An arginine on a helix of the large ribosomal subunit protein uL29 from Chloroflexota is the most distinctive residue of the site considered here: acidic side chains of an 89-residue minibinder pair with its charge, while nonpolar ones rest against it. No experimental measurements are involved, so every structure and binding effect described is a computational prediction.

Target sequence: MKAEEIRALKIEELAKQLEEARQELFNLRFRAATRQLVNHREIPRVRRNIARLKTIIRERELGIR

Starting binder sequence: LRLTEEKLREILRMFGEFLEERGEVSGARAKTAFESVFEVVFEDDGASEDDIQALLREAMRALASIPDDRIMSPEEAERAFEREIRKLL

This is the structural model for those sequences.
């Protein structure tokens, strides 16, 4: 999901998206640890998305546009 | 918990990718992005939240020299942040 799309979301949806992304990362890391992960680029992608979500949530908490 | 060269490189790589997506950023916005990237990197290693926040507090003190209202390009921000954070090594 791109940063522009994330900024359009309501704060409640941002929190939901963050929780879903954290669950996805956990599942990907489990699959990697058990050698079931085919696309190793999925972990960096999800980590970047988590960082985007956290940043936008924090910016709204601080009133930064 | 301590910052290693390996972790710094991982943090800066993700930070740089994040900044490229945003373009020019203020010091305040760059610091917020850095906090998020920092947390993501150490949470993946299983460090406790208390340990992460303690180390992050040290990192943010080092970044205090960068003015919140300074507008920087992605490359400028990455260099400035790297310079200050390396002091923790």
């Amino acid at each position: 999901m791109k940063a522009e799309e994330i900024r359009a979301l309501k704060i409640e949806e941002l929190a939901k998206q963050l929780e879903e992304a954290r669950q996805e990362l956990f599942n990907l890391r489990f699959r990697a640890a058990t050698r079931q992960l085919v696309n190793h680029r999925e972990i960096p992608r999800v980590r970047r998305n988590i960082a985007r979500l956290k940043t936008i949530i924090r910016e709204r908490e601080l009133g930064i546009r | 918990l301590r910052l290693t060269e390996e972790k710094l490189r991982e943090i800066l790589r993700m930070f740089g990718e994040f900044l490229e997506e945003r373009g020019e950023v203020s010091g305040a916005r760059a610091k917020t992005a850095f906090e998020s990237v920092f947390e993501v990197v150490f949470e993946d290693d299983g460090a406790s939240e208390d340990d992460i926040q303690a180390l992050l507090r040290e990192a943010m003190r080092a970044l205090a020299s960068i003015p919140d209202d300074r507008i920087m390009s992605p490359e400028e921000a990455e260099r400035a942040f790297e310079r200050e954070i390396r002091k923790l090594l």

This arginine, the target's Arg47, belongs to a basic surface that includes Arg48, Arg52 and Lys54, with the uncharged Ile50, Ala51 and Thr55 among them. The binder faces this surface with its first two helices. Each design mutates the working design, meaning the best so far, and is compared with it.

## Design 1: E17T

E17T replaces a glutamate on binder helix 1 that forms a salt bridge with the target's Arg48. Predicted binding is essentially unchanged. Threonine still lies against Arg48, which suggests that the charge pair adds little beyond simple contact. The working design keeps Glu17.

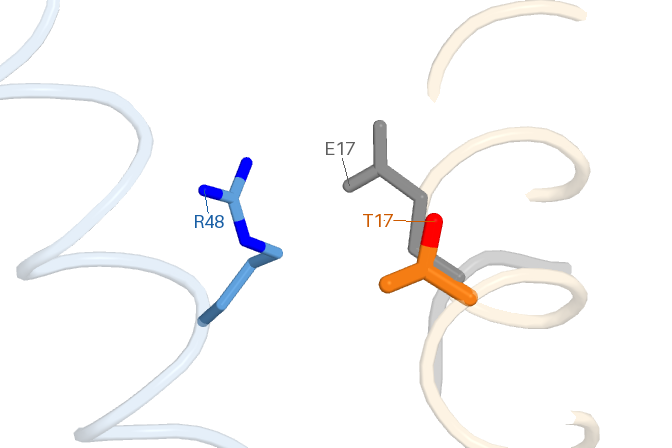
E17T beside the target's Arg48, with the old side chain in gray, the new one in orange and target residues in blue. Throughout, dashed lines are the polar contacts of just the one model drawn; the discussion ignores those that don't recur across predictions.

## Design 2: R29D

On helix 2, the binder's Arg29 pairs with the target's Glu59, leans on Ile64 and hydrogen-bonds to the backbone of Arg65. R29D reverses its charge and is computed to be unfavorable. The aspartate cannot be placed reliably, but a short, acidic side chain would probably lose these contacts and be repelled by Glu59. Arginine stays.

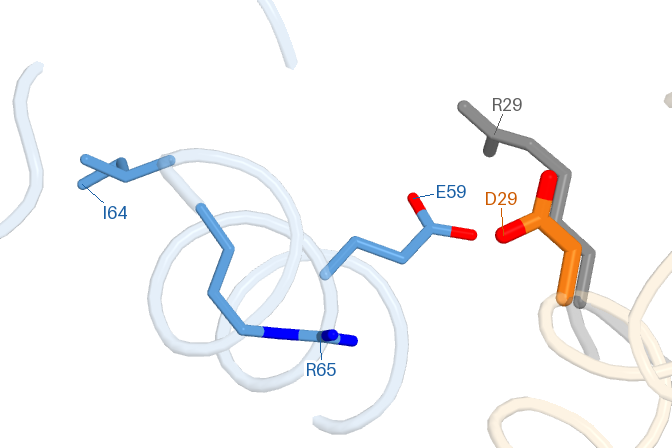
R29D with the target's Glu59, Ile64 and Arg65.

## Design 3: E43Y

E43Y puts an aromatic ring on binder helix 2, in place of a glutamate that bridges the target's Arg22 and Lys54. The modelled interface deteriorates, and the mutation is dropped. The tyrosine's position is uncertain; the likely cost is the loss of a negative charge between these basic residues.

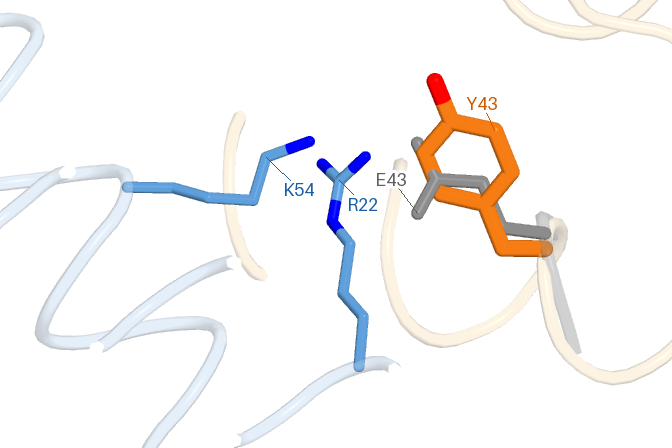
E43Y near the target's Arg22 and Lys54.

## Design 4: T32V

Thr32, on binder helix 2, sits against the target's Thr55 and Arg58. With T32V, the design is predicted to bind better. Valine keeps the same partners and nearly the same shape, exchanging a hydroxyl for a methyl group. It probably suits the nonpolar parts of those side chains and avoids the cost of shielding a hydroxyl from water. T32V enters the working design.

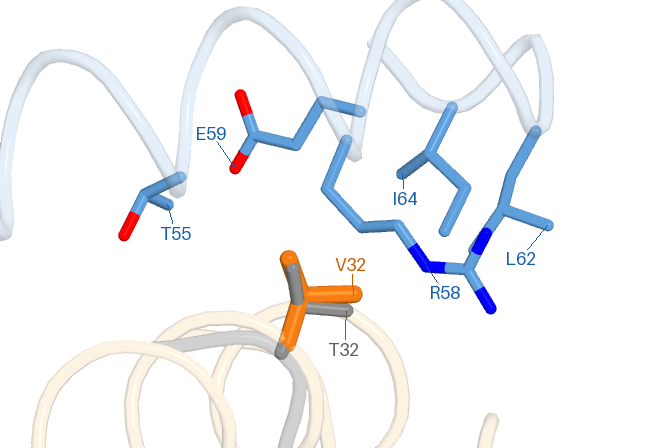
T32V among the target's Thr55, Arg58, Glu59, Leu62 and Ile64.

## Design 5: F18Q

F18Q removes a ring on binder helix 1 that covers the target's Ala51, Arg52 and Thr55. The predicted effect is positive. Glutamine stays against Arg52 and Thr55 and adds a hydrogen bond to the latter. Nearby, the binder's Glu21 settles against Arg52, while its Ser36 loses touch with Ala51. A slimmer, neutral polar side chain seems to suit this partly polar patch, and F18Q is carried forward.

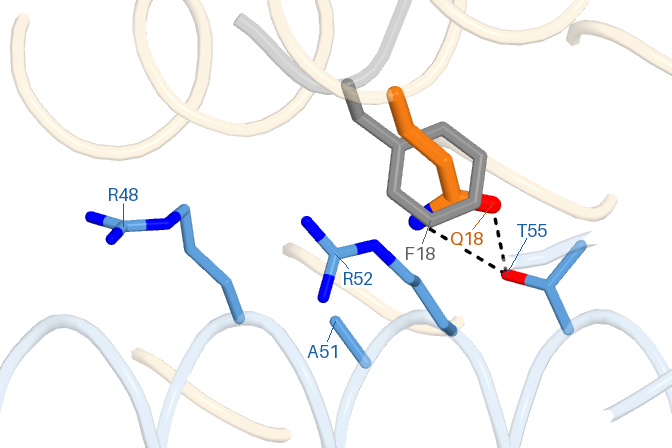
F18Q with the target's Arg48, Ala51, Arg52 and Thr55.

## Design 6: E10S

The binder's Glu10, on helix 1, forms a salt bridge with the target's Arg47. Shortening it through E10S is computed to be neutral. Serine makes no lasting target contact, but the binder's Arg13 also ceases to crowd Arg47, so relief of repulsion may offset the lost bridge. Glu10 is retained.

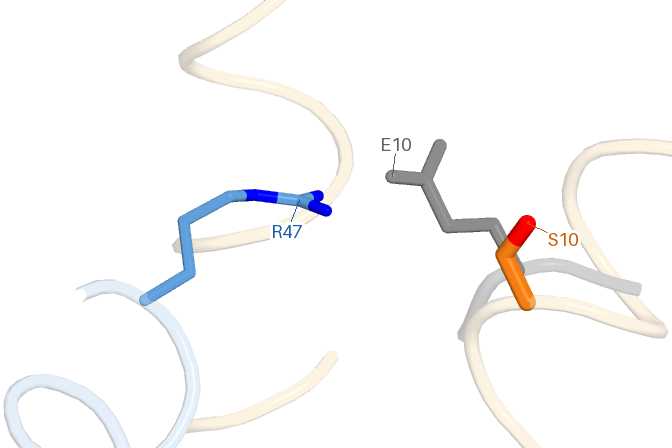
E10S and the target's Arg47.

## Design 7: R22K

R22K alters an arginine on binder helix 1 that pairs with the target's Glu59 but lies near the target's Arg7. The design is predicted to bind about as well as before. Lysine reproduces both the attraction and the repulsion, which plausibly explains the tie. The working design is unchanged.

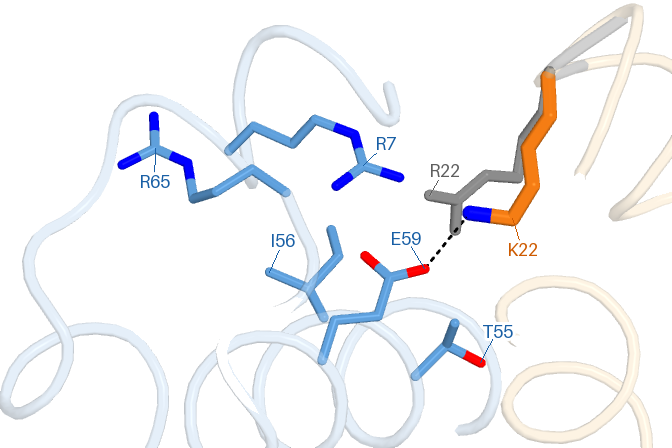
R22K with target residues including Arg7 and Glu59.

## Design 8: V41D

Val41, on binder helix 2, only grazes the target's Arg47. V41D makes it acidic, and the predicted effect is negative. Aspartate gains a salt bridge to Arg47, while the binder's Glu10 loses its own and Arg13 is no longer near that arginine. One bridge thus replaces another, perhaps at the cost of putting a charge where a nonpolar residue fits better. Valine stays.

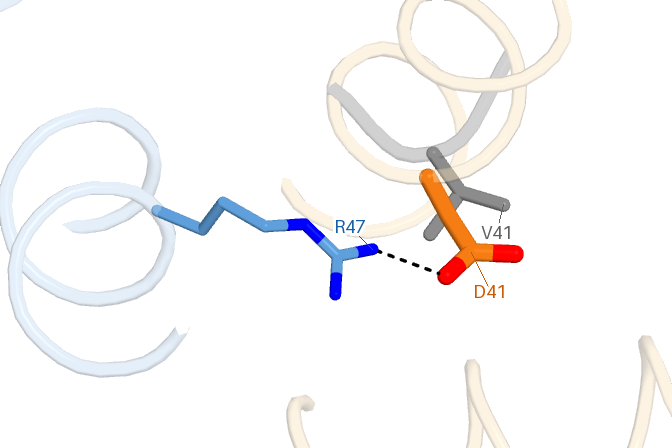
V41D beside the target's Arg47.

## Design 9: Q18R

Q18R replaces the binder glutamine that touches the target's Arg52 and hydrogen-bonds to Thr55. This design is predicted to bind far worse and is set aside. The arginine contacts Ala51 and Arg52, bringing like charges together, and the hydrogen bond disappears. The binder's Glu21 also loses its packing against Arg52, and its Arg29 the bond to the target's Arg65 backbone. Since even bulky phenylalanine was tolerated better here, charge is a likelier cause than size alone.

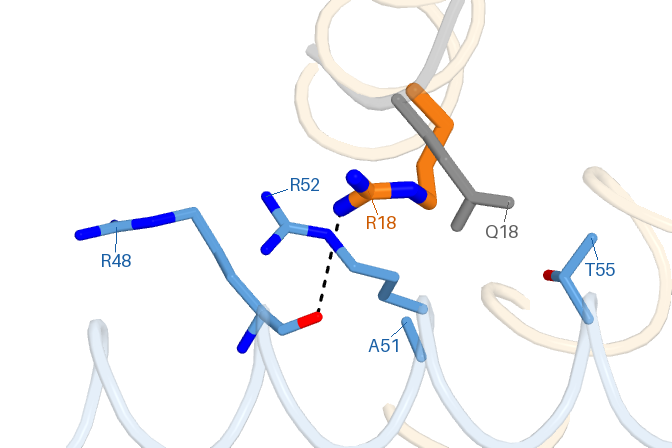
Q18R among the target's Arg48, Ala51, Arg52 and Thr55.

## Design 10: A33I

Ala33, on binder helix 2, makes only glancing contact with the target's Thr55. A33I enlarges it, yet the modelled interface neither improves nor deteriorates. Isoleucine engages Thr55 just as marginally, so the extra bulk apparently finds little to fill. It is not adopted.

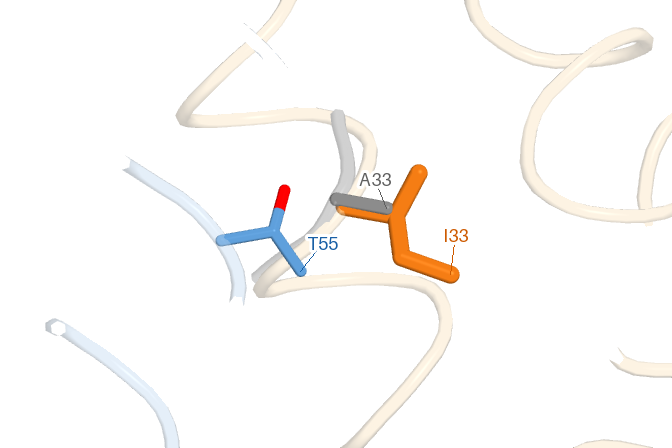
A33I near the target's Thr55.

## Design 11: A33T

A33T places a hydroxyl at the same binder position, on the fringe of the target's Thr55. The predicted effect is negligible. Threonine scarcely reaches Thr55, while the binder's Gln18 shifts its hydrogen bond from Thr55 to the target's Arg48 backbone. Position 33 appears tolerant, and alanine remains.

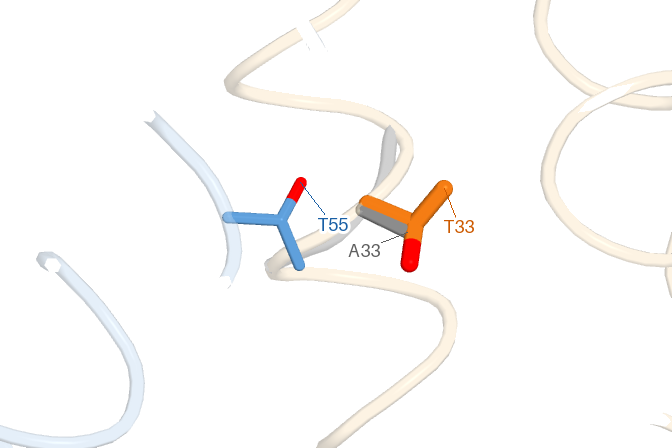
A33T and the target's Thr55.

## Design 12: M14H

Met14, on binder helix 1, lies along the target's Arg47. M14H is computed to be strongly unfavorable. Histidine merely brushes Arg47 and Arg48. A flexible, nonpolar methionine can presumably follow the arginine's hydrocarbon stem in a way that a shorter, rigid, polar ring cannot. Met14 is kept.

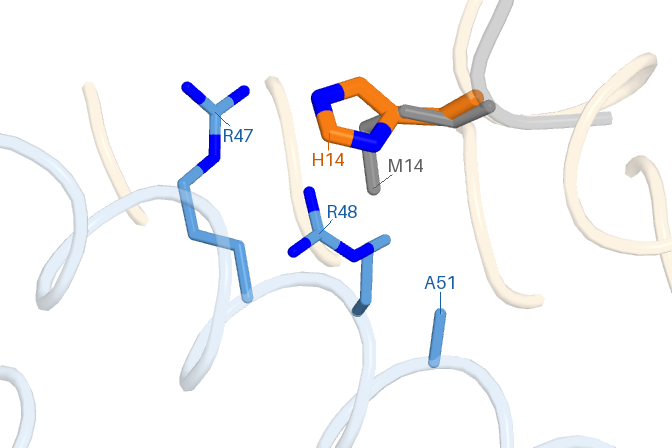
M14H with the target's Arg47, Arg48 and Ala51.

## Design 13: R13L

R13L removes a positive charge on binder helix 1 that sits close to the target's Arg47 and Arg48. Predicted binding holds level. Leucine has no consistent target contact, although the binder's Asp44 gains packing against the target's Arg29. The original repulsion may be weak because water screens it. The working design retains Arg13.

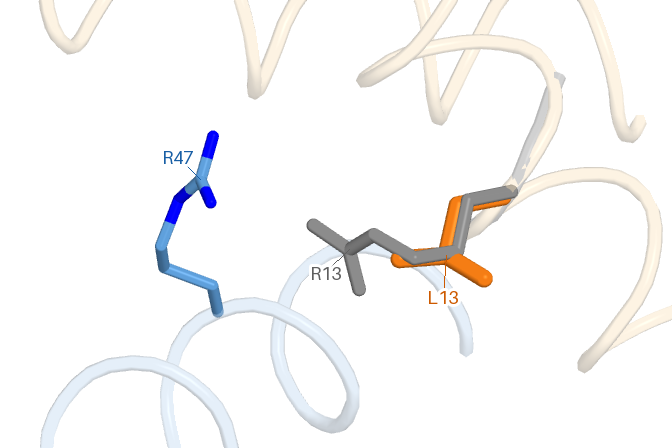
R13L near the target's Arg47.

## Design 14: E21D

Glu21, on binder helix 1, rests against the target's Arg52 and forms a salt bridge with it. E21D shortens the side chain by one carbon and is computed to make little difference. Aspartate loses steady contact with the target, while the binder's Gln18 and Ser36 both gain contact with Ala51, and Gln18 again trades Thr55 for the Arg48 backbone as its hydrogen-bond partner. These adjustments may compensate, or the bridge may matter little. Glu21 stays.

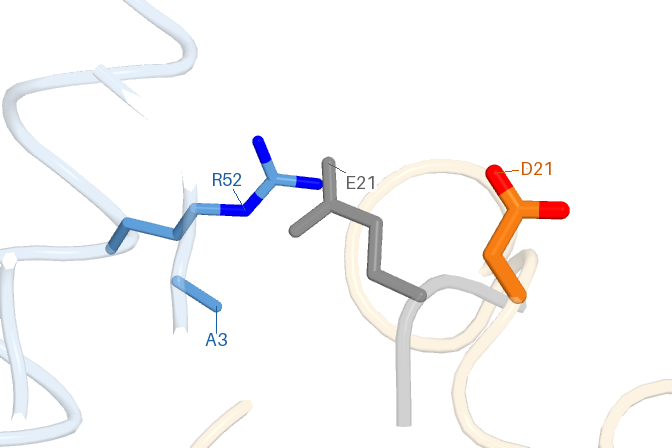
E21D with the target's Ala3 and Arg52.

## Design 15: R22E

R22E reverses the charge of the binder arginine that pairs with the target's Glu59 beside the target's Arg7. The modelled interface improves. Glutamate gives up Glu59 and forms a salt bridge with Arg7. Elsewhere, the binder's Ser36 regains Ala51, though its Glu21 loses packing against Arg52 and its Arg29 loses the backbone bond to Arg65. Because lysine made no difference here, turning repulsion into attraction is the likely benefit. R22E joins the working design.

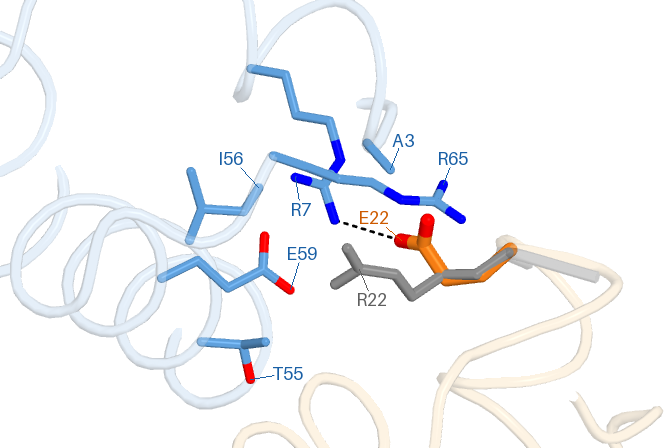
R22E with target residues including Ala3, Arg7, Glu59 and Arg65.

## Design 16: E17D

In the working design, the binder's Glu17 now only skims the target's Arg48. E17D leaves predicted binding about the same and is not carried forward. Aspartate makes no stable target contact, which, together with E17T, suggests a peripheral position.

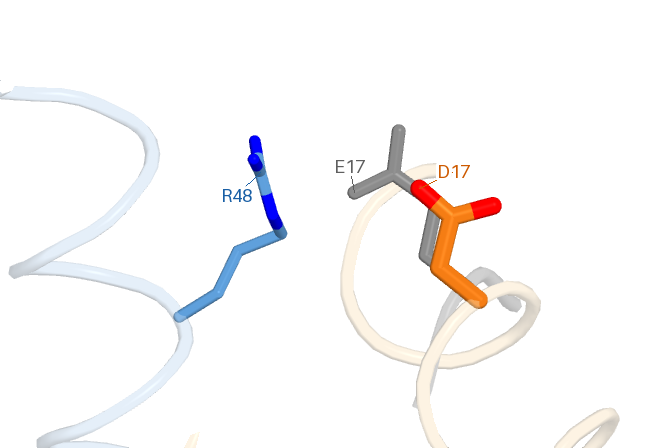
E17D beside the target's Arg48.

## What the target asks of a binder

The best design overall carries F18Q+R22E+T32V. It is predicted to bind far better than the start, and its interface is modelled with confidence.

Final binder sequence: LRLTEEKLREILRMFGEQLEEEGEVSGARAKVAFESVFEVVFEDDGASEDDIQALLREAMRALASIPDDRIMSPEEAERAFEREIRKLL

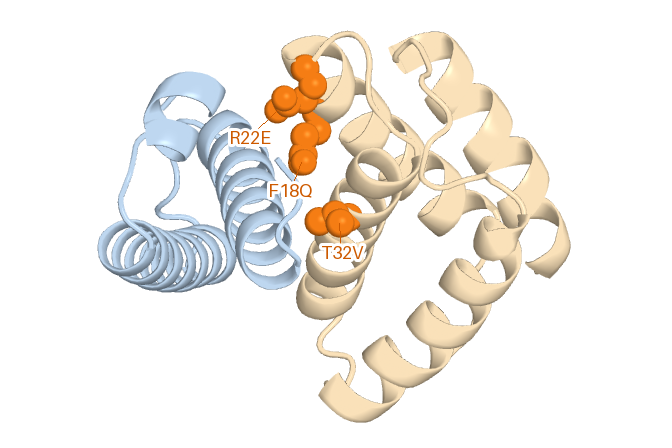
The whole final complex, with the target in pale blue, the binder in pale orange and the side chains changed by F18Q+R22E+T32V as orange spheres.

On binder helix 1, the predictions favor a flexible, nonpolar methionine at position 14 against the target's Arg47, a neutral polar glutamine at 18 beside Thr55, and an acid at 22 facing Arg7. On helix 2, they favor valine at 32 against Thr55 and Arg58, an acid at 43 near Lys54, and arginine at 29, where the largely basic target offers Glu59. The binder's Ser36, Glu39, Val40 and Asp44 complete the modelled interface with hydrogen bonds, packing and salt bridges, although none is varied here.

The predictions disfavor a positive charge at binder position 18, histidine at 14, aspartate at 29 or 41, and tyrosine at 43, whereas positions 10, 13, 17, 21 and 33 tolerate the substitutions tried. Adding acid indiscriminately is therefore not expected to help, even against so basic a target. The favored binder matches each charge to its immediate neighbors and keeps nonpolar side chains where they can lie against the target's arginines.